Biochemist: The target is the pilus assembly protein CpaE from Chloroflexota, possibly just one domain of it.

Target sequence: MISLETARKLRDAGLAWQPAQGDRFAIPDRGLDDHTFVINDMAAIIEVLGGAPAVTFHGTPEWALDYLYLGETIWLPDEGQLRTLLQDALAAHGATVYDLLYIDGTYTCRFEFDEQALAFHAPSASEAYAEALLHVFAQGITLMGIKGR

Starting minibinder: RPERLPLNAVPADYESPEDAAEATLKLMDISRENQIEDHPERRDEIIRIIEERARAFREAFERSQQ

Folding the sequences together gives this model.
């Protein structure tokens, strides 16, 4: 999983998040920087902490009490999500070939972009994809503009 | 009006059950702050509901650890 710092860079570069079940996110600057959260519409919150029925967010008549503002969260896309985002960004720019290489603890994401051979190195596949995606965003391409959504 | 994310989230990748419990209680605190900001006329009601939830959660957590 990418770091909170890398996720902040992606958001600041224009990565949009449409929250869905199973997505992971962080809440920065609220004393929770060391924690990640996953979107779950089940009472699994109770089961994770021992299965007690004492807390439920679904049964309150005050449903407005059980929300976060989207702007106080940062999406933590997983490796597959990052790969798909990069693939879509490259395709929108006419680049249909990329690879990921692992050698001796280093992941390298490689592709030809604007007739330049590029390589992005990181200690994980997720970070390599994220660095590549940041480069593509720096060329003025955003995911929303790439896919029309 | 800011977009809202429903609070249907659980801690992931926690080091201990205690860490997960603390993160959950902090989420309740954040929810309380947001609700009071949006509905200041209901401040006392919001505080009462969230404090009752936090108490019930702590009791359930302690029971699960025995």
């Amino acid at each position: 999983m990418i770091s909170l710092e890398t996720a902040r860079k992606l958001r600041d570069a224009g990565l949009a998040w449409q929250p869905a079940q199973g997505d992971r996110f962080a809440i920065p600057d609220r004393g929770l920087d060391d924690h990640t959260f996953v979107i779950n519409d089940m009472a699994a919150i109770i089961e994770v902490l021992g299965g007690a029925p004492a807390v439920t967010f679904h049964g309150t008549p005050e449903w407005a009490l059980d929300y976060l503002y989207l702007g106080e969260t940062i999406w933590l896309p997983d490796e597959g999500q990052l790969r798909t985002l990069l693939q879509d960004a490259l395709a929108a720019h006419g680049a249909t070939v990329y690879d990921l290489l692992y050698i001796d603890g280093t992941y390298t994401c490689r592709f030809e972009f604007d007739e330049q051979a590029l390589a992005f190195h990181a200690p994980s596949a997720s970070e390599a994809y994220a660095e590549a995606l940041l480069h593509v965003f720096a060329q003025g391409i955003t995911l929303m503009g790439i896919k029309g959504r | 009006r800011p977009e809202r994310l429903p609070l249907n989230a659980v801690p992931a990748d926690y080091e201990s059950p205690e860490d997960a419990a603390e993160a959950t209680l902090k989420l309740m605190d954040i929810s309380r702050e947001n609700q009071i900001e949006d509905h200041p006329e209901r401040r006392d009601e919001i505080i009462r509901i969230i404090e009752e939830r936090a108490r019930a959660f702590r009791e359930a957590f302690e029971r699960s650890q025995q």

Structural biologist: All structures and binding effects here are model predictions, so experiments might show something different.

Biochemist: The first trial is F61L, in the binder's second helix. What happens?

Structural biologist: It scores level with the starting design. The phenylalanine rests against target L49, whereas the smaller leucine finds no lasting partner and the binder repositions. That hydrophobic contact appears dispensable, and F61 stays.

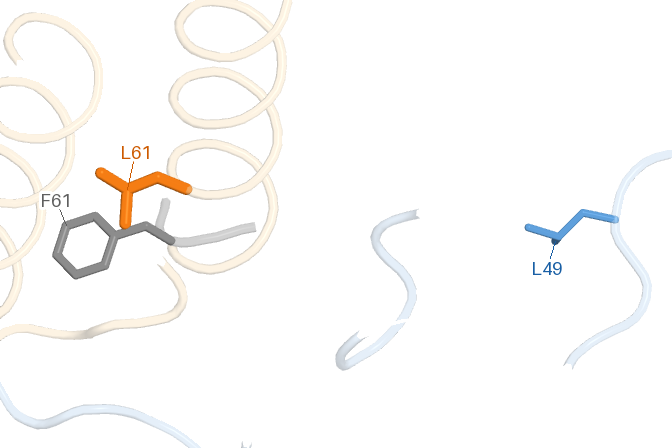
F61L near target L49, with the old side chain in gray, the new one in orange and target residues in blue. These views use one predicted model apiece and draw its polar contacts as dashes; the description keeps to bonds found in a majority of the models.

Biochemist: What about A21K/S31A, both in the first helix?

Structural biologist: There is no predicted change, and neither is kept. Binder position 21 has no stable target contact with either residue. S31 only grazes target L65, D66 and Y67, while alanine settles against L65. The binder moves, and its Q35 meets target D66.

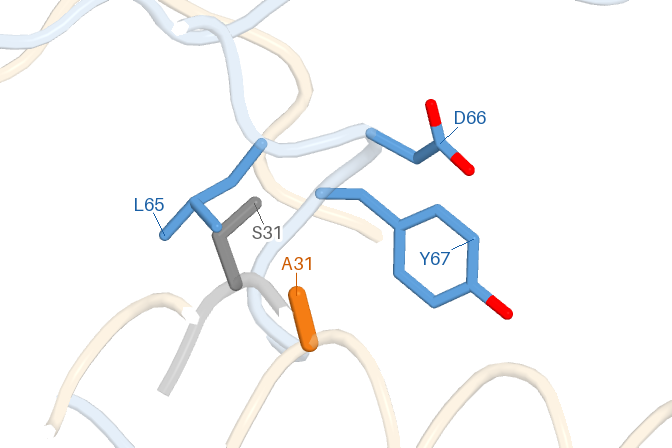
S31A with target L65, D66 and Y67.

Biochemist: And a longer side chain there, S31M?

Structural biologist: Another tie with the parent sequence, so serine remains. Methionine leans on target D66 in an altered pose, but a nonpolar chain has little to offer a carboxylate, which may be why the contact brings no benefit.

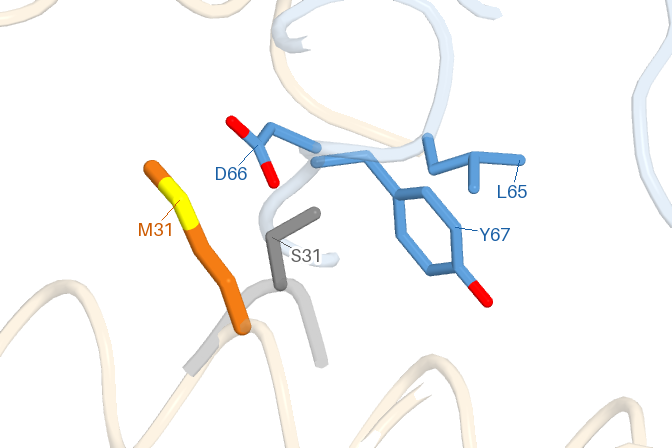
S31M with target L65, D66 and Y67.

Biochemist: How does F61Y fare?

Structural biologist: The calculation has no preference, and the parent sequence stands. Tyrosine keeps an aromatic ring yet gives up the contact with target L49, as leucine does. Both results suggest that little depends on it.

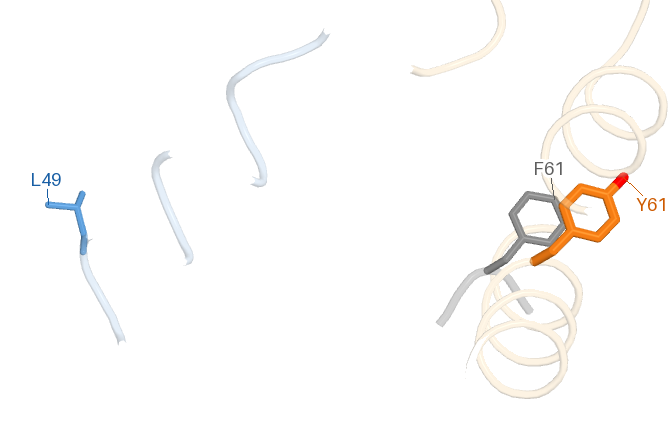
F61Y near target L49.

Biochemist: Next is P11F/A21I, in the binder's strand and first helix.

Structural biologist: The pair scores about the same and is set aside. P11 lies against target F37, whereas F11 touches target N40 and forms a backbone hydrogen bond with V38, replacing the one from binder V10. The backbone bond to target N40 likewise passes from binder N8 to A9, so the strand slips by one residue. Unlike proline, phenylalanine has a backbone NH to donate, which may permit this. I21 stays clear of the target.

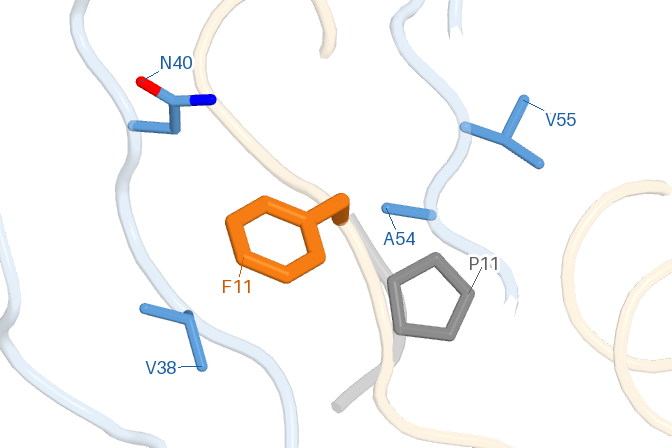
P11F with target V38, N40, A54 and V55, the old binder overlaid on the new pose.

Biochemist: What does A21L do by itself?

Structural biologist: It gives a predicted gain and enters the parent sequence. Like alanine, the leucine has no persistent target contact. The binder does resettle, its N34 gaining a backbone hydrogen bond to target Y69 and its D38 pressing against that tyrosine. The effect may be indirect, though the contacts don't explain why leucine succeeds when the variants carrying lysine or isoleucine only tie.

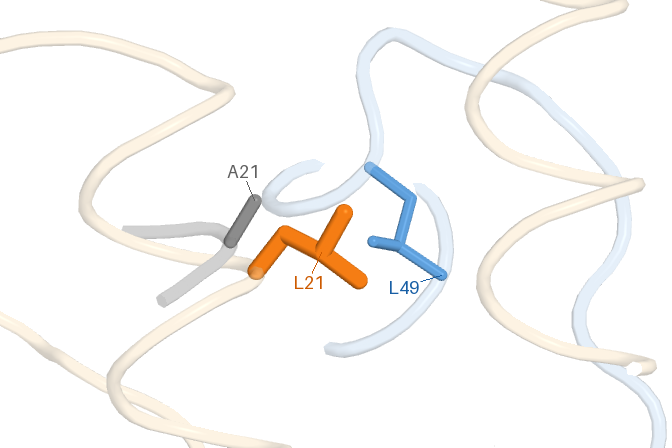
A21L with target L49.

Biochemist: Now D13E/R53Y, in the loop after the strand and in the second helix?

Structural biologist: They make no predicted difference and are dropped. E13 preserves the salt bridge to target R24 but loses the hydrogen bond to T36. Y53 rests on target A64, giving up arginine's hydrogen bond to that backbone and its salt bridge with D66. Binder S31 also loses its bond to the target Y67 backbone. Those lost polar contacts seem replaceable in this combination.

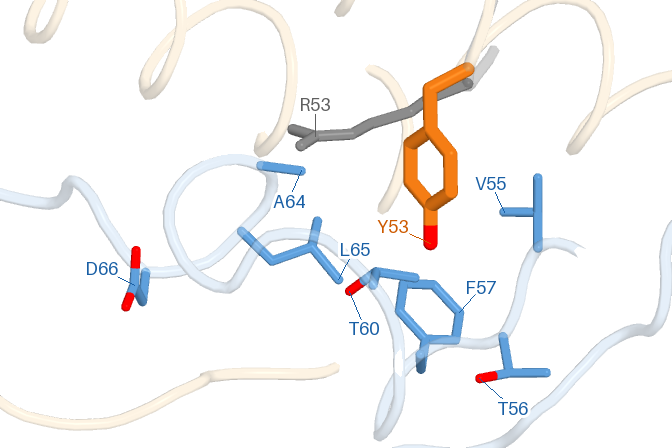
R53Y with target residues including A64, L65 and D66.

Biochemist: What about S31A alone, now that L21 is present?

Structural biologist: It is disfavored by the calculation, so serine stays. In this parent sequence, S31 hydrogen-bonds to target D66 and to the backbone of Y67. Alanine has no hydroxyl and merely brushes target L65 and Y67, and new contacts from binder L7, M28 and I30 don't compensate. The serine is only loosely engaged in the starting design, which probably explains why replacing it there costs nothing.

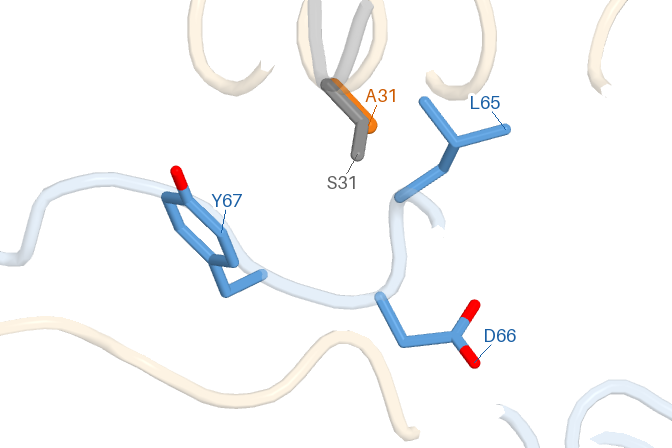
S31A with target L65, D66 and Y67.

Biochemist: How about Y14S/N34Q?

Structural biologist: The result is a computed draw, and neither carries forward. Binder loop position 14 is out of steady contact either way. In the first helix, N34 engages target Y67, Y69 and E72. The longer glutamine keeps Y69 and E72 but trades Y67 for L68 as the binder shifts. Either amide seems able to find hydrogen-bond partners here.

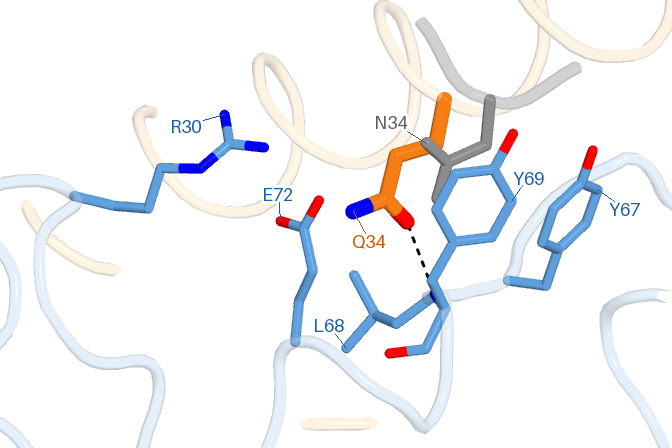
N34Q with target R30, Y67, L68, Y69 and E72.

Biochemist: Then N8H/D19S, in the strand and first helix?

Structural biologist: That scores above the parent sequence, and both mutations are adopted. H8 retains the backbone pairing with target N40 and adds a hydrogen bond to D66, a natural acceptor for an imidazole NH. S19 gives up aspartate's hydrogen bond to target H35 and only skims that residue. The new histidine bond is a plausible cause, but the two mutations can't be separated.

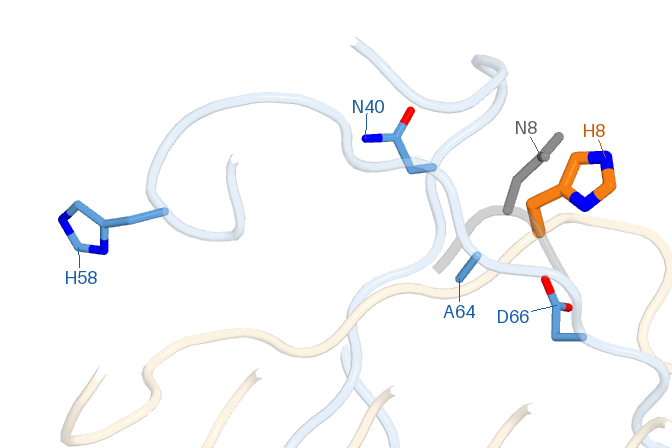
N8H with target N40, H58, A64 and D66.

Biochemist: What happens with E3R, in the binder's N-terminal loop?

Structural biologist: A large predicted loss, so E3 is retained. Arginine keeps both the backbone hydrogen bond and the packing with target L70. Elsewhere, binder A12 leaves target F37 and binder H8 meets target L65. These modest changes don't account for the size of the drop. Reversing the charge might matter, although E3 shows no salt bridge.

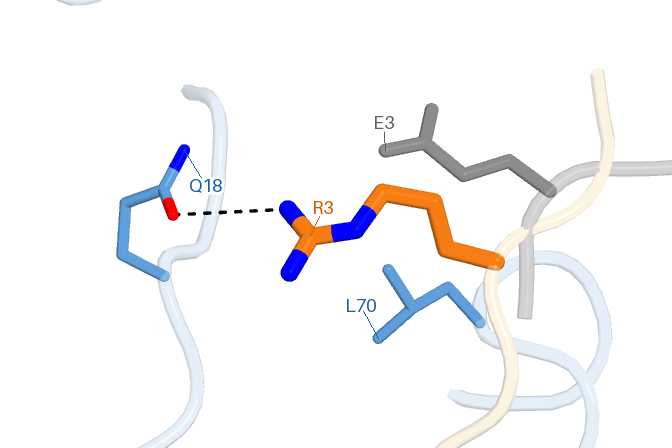
E3R with target Q18 and L70.

Biochemist: And E3G/A60I, which also changes the second helix?

Structural biologist: This too scores far below the parent sequence and is discarded. Glycine keeps the backbone bond to target L70 but has no side chain to lay against it. A60 lightly touches target P53 and A54, while isoleucine has no regular contact. The binder moves, and its A9 loses a backbone hydrogen bond to target D66. Either mutation could be responsible, though both poor results involving position 3 remove the glutamate.

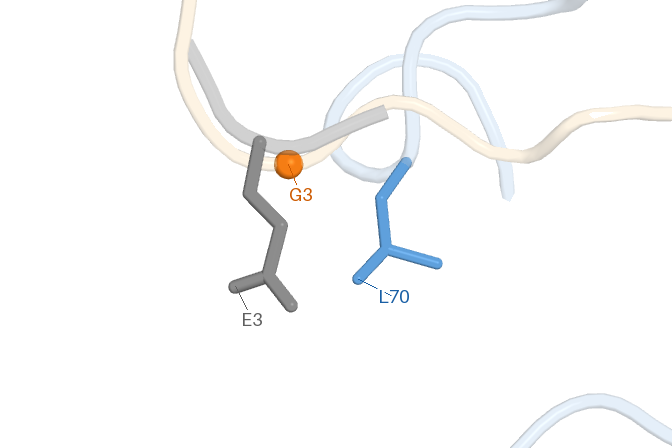
E3G with target L70.

Biochemist: What about its neighbor, with P2K?

Structural biologist: It is favored by the calculation and joins the parent sequence. Lysine lies against target Y69, as proline does, while the binder's second helix gains contacts: I49 with target W63, and R53 with target P61 and A64. A long, positively charged side chain can suit an aromatic face, and losing proline frees the backbone, but the contacts don't establish either explanation.

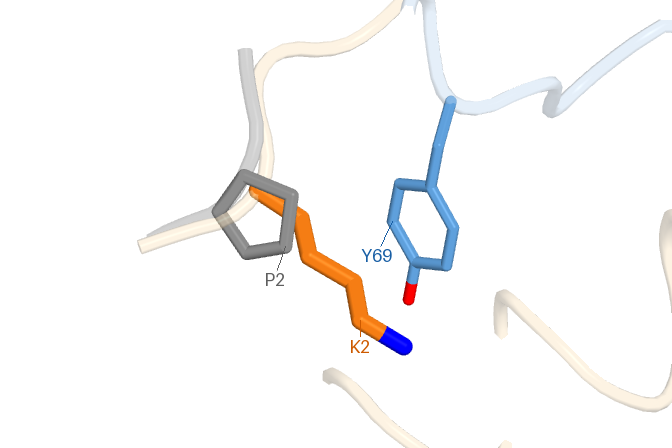
P2K with target Y69.

Biochemist: How does E37H, in the first helix, compare?

Structural biologist: It scores below the parent sequence and isn't kept. Glutamate rests against target Y69, and histidine replaces that packing with a hydrogen bond. Binder I49 also loses target W63. A flexible side chain may fit beside this tyrosine better than a ring does, and an added hydrogen bond is no guarantee of a predicted gain.

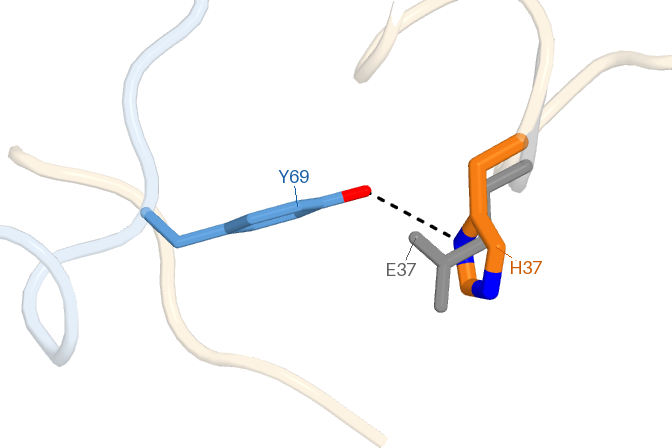
E37H with target Y69.

Biochemist: And L27V/E37Q, both in that helix?

Structural biologist: Together they bring a predicted gain and become part of the parent sequence. V27 keeps leucine's hydrophobic partners, target F37 and L68, and also touches D66. Q37 lies against target Y69 as glutamate does, without the charge. Binder I30 gains target L68, among other rearrangements. A smaller residue might let the helix nestle closer, or a neutral one might suit the tyrosine, but neither mutation is tested alone.

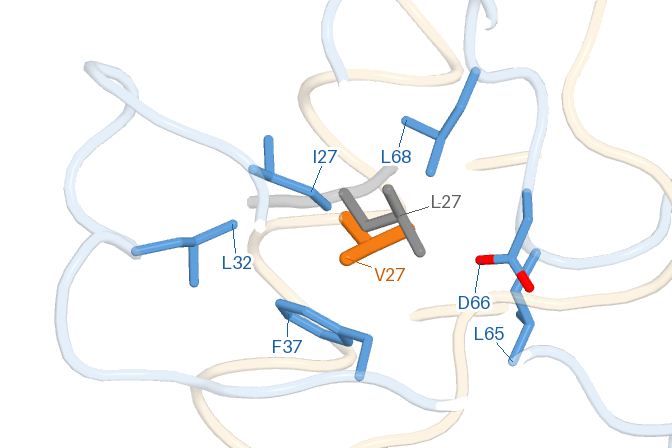
L27V with target I27, L32, F37, L65, D66 and L68.

Biochemist: Next, H8N/S31L, which restores the original residue at position 8?

Structural biologist: The calculation strongly disfavors it, so H8 and S31 remain. By now H8 contacts target D41, M42 and D66 and hydrogen-bonds to D66, whereas asparagine keeps only the backbone pairing with N40. L31 touches target D66, Y67 and L68 but cannot make serine's side-chain bond to the Y67 backbone. The binder shifts, and its A9 and V27 also let go of target D66. Disrupting this network probably explains the loss, though each mutation's share is unknown.

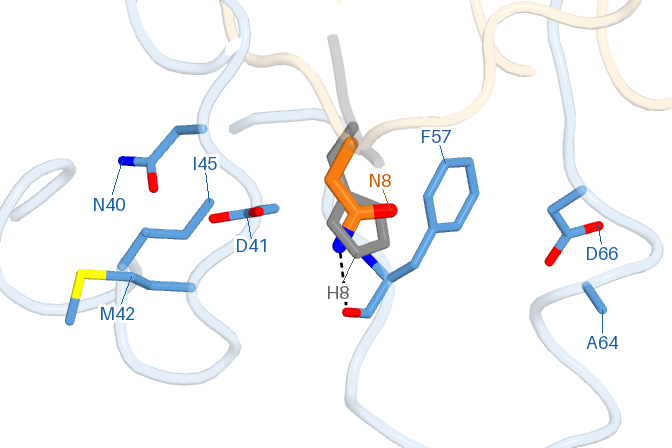
H8N with target residues including N40, D41, M42 and D66.

Biochemist: What does V10K do in the strand?

Structural biologist: It scores on a par with the parent sequence, which keeps valine. V10 pairs with the backbone of target V38 and touches N40, A44 and I45. Lysine preserves the pairing and lies along V38 and N40, leaving the other two. Binder H8 loses target D41 and M42, while binder L5 and L7 gain contacts around target P19, perhaps offsetting that.

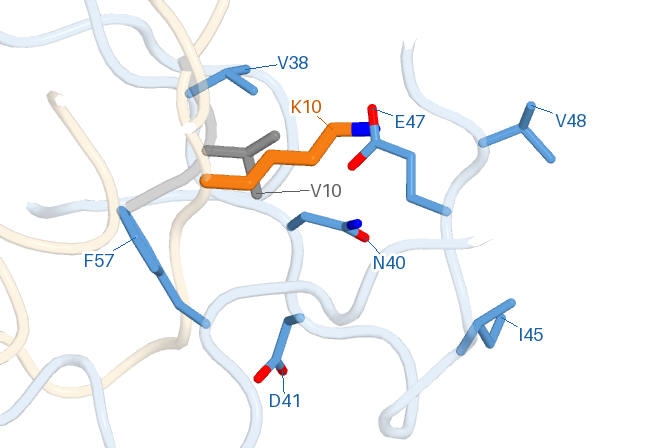
V10K with target residues including V38, N40, D41 and I45.

Biochemist: And a small residue there, V10A?

Structural biologist: Again the prediction is essentially unchanged, and valine stays. Alanine drops the packing with target N40, A44 and I45 but holds the backbone bond to V38. Since valine, lysine and alanine all tie, the main chain probably matters most here.

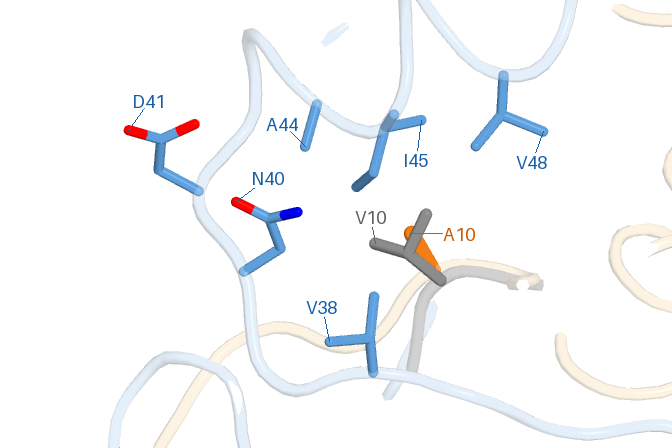
V10A with target residues including V38, N40, A44 and I45.

Biochemist: Which design is best overall?

Structural biologist: The one carrying P2K/N8H/D19S/A21L/L27V/E37Q. It scores far above the starting design, with a confidently predicted interface.

Final sequence: RKERLPLHAVPADYESPESALEATLKVMDISRENQIQDHPERRDEIIRIIEERARAFREAFERSQQ

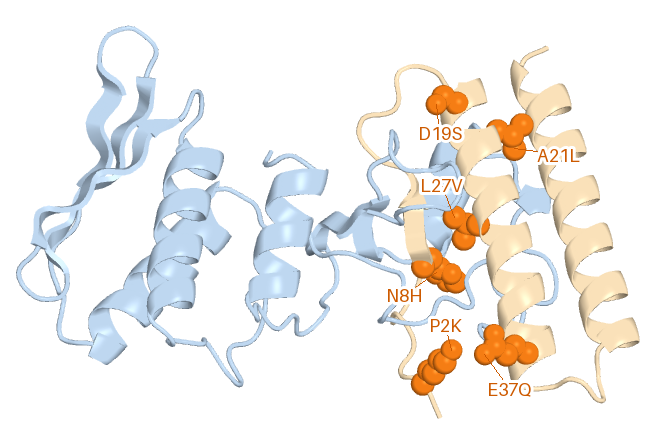
The whole final complex, with the target in pale blue, the binder in pale orange and side chains that differ from the start as orange spheres.

Biochemist: So what does this target want from a binder?

Structural biologist: The predictions favor an extended segment held by backbone hydrogen bonds, from binder E3 and L5 to target L70 and L68, and from binder H8, V10 and A12 to target N40, V38 and T36. Binder L5, A9 and V27 provide nonpolar surface for the patch around target F25, F37 and L68. At the edges, binder D13 and E33 supply acids for target R24 and R30, though the need for those charges is untested.

Around target D66 and Y67, the favored designs place hydrogen-bond donors, histidine at binder position 8 and serine at 31. Target Y69 is flanked by binder K2, Q37 and D38, along with N34, whose amide also reaches target E72. Leucine is favored at binder position 21 despite lying outside the direct interface, while positions 10 and 61 tolerate the substitutions tried.

The predictions argue against replacing binder E3, especially with arginine, against histidine at 37, and against removing the S31 hydroxyl once it is hydrogen-bonded, particularly together with the loss of H8.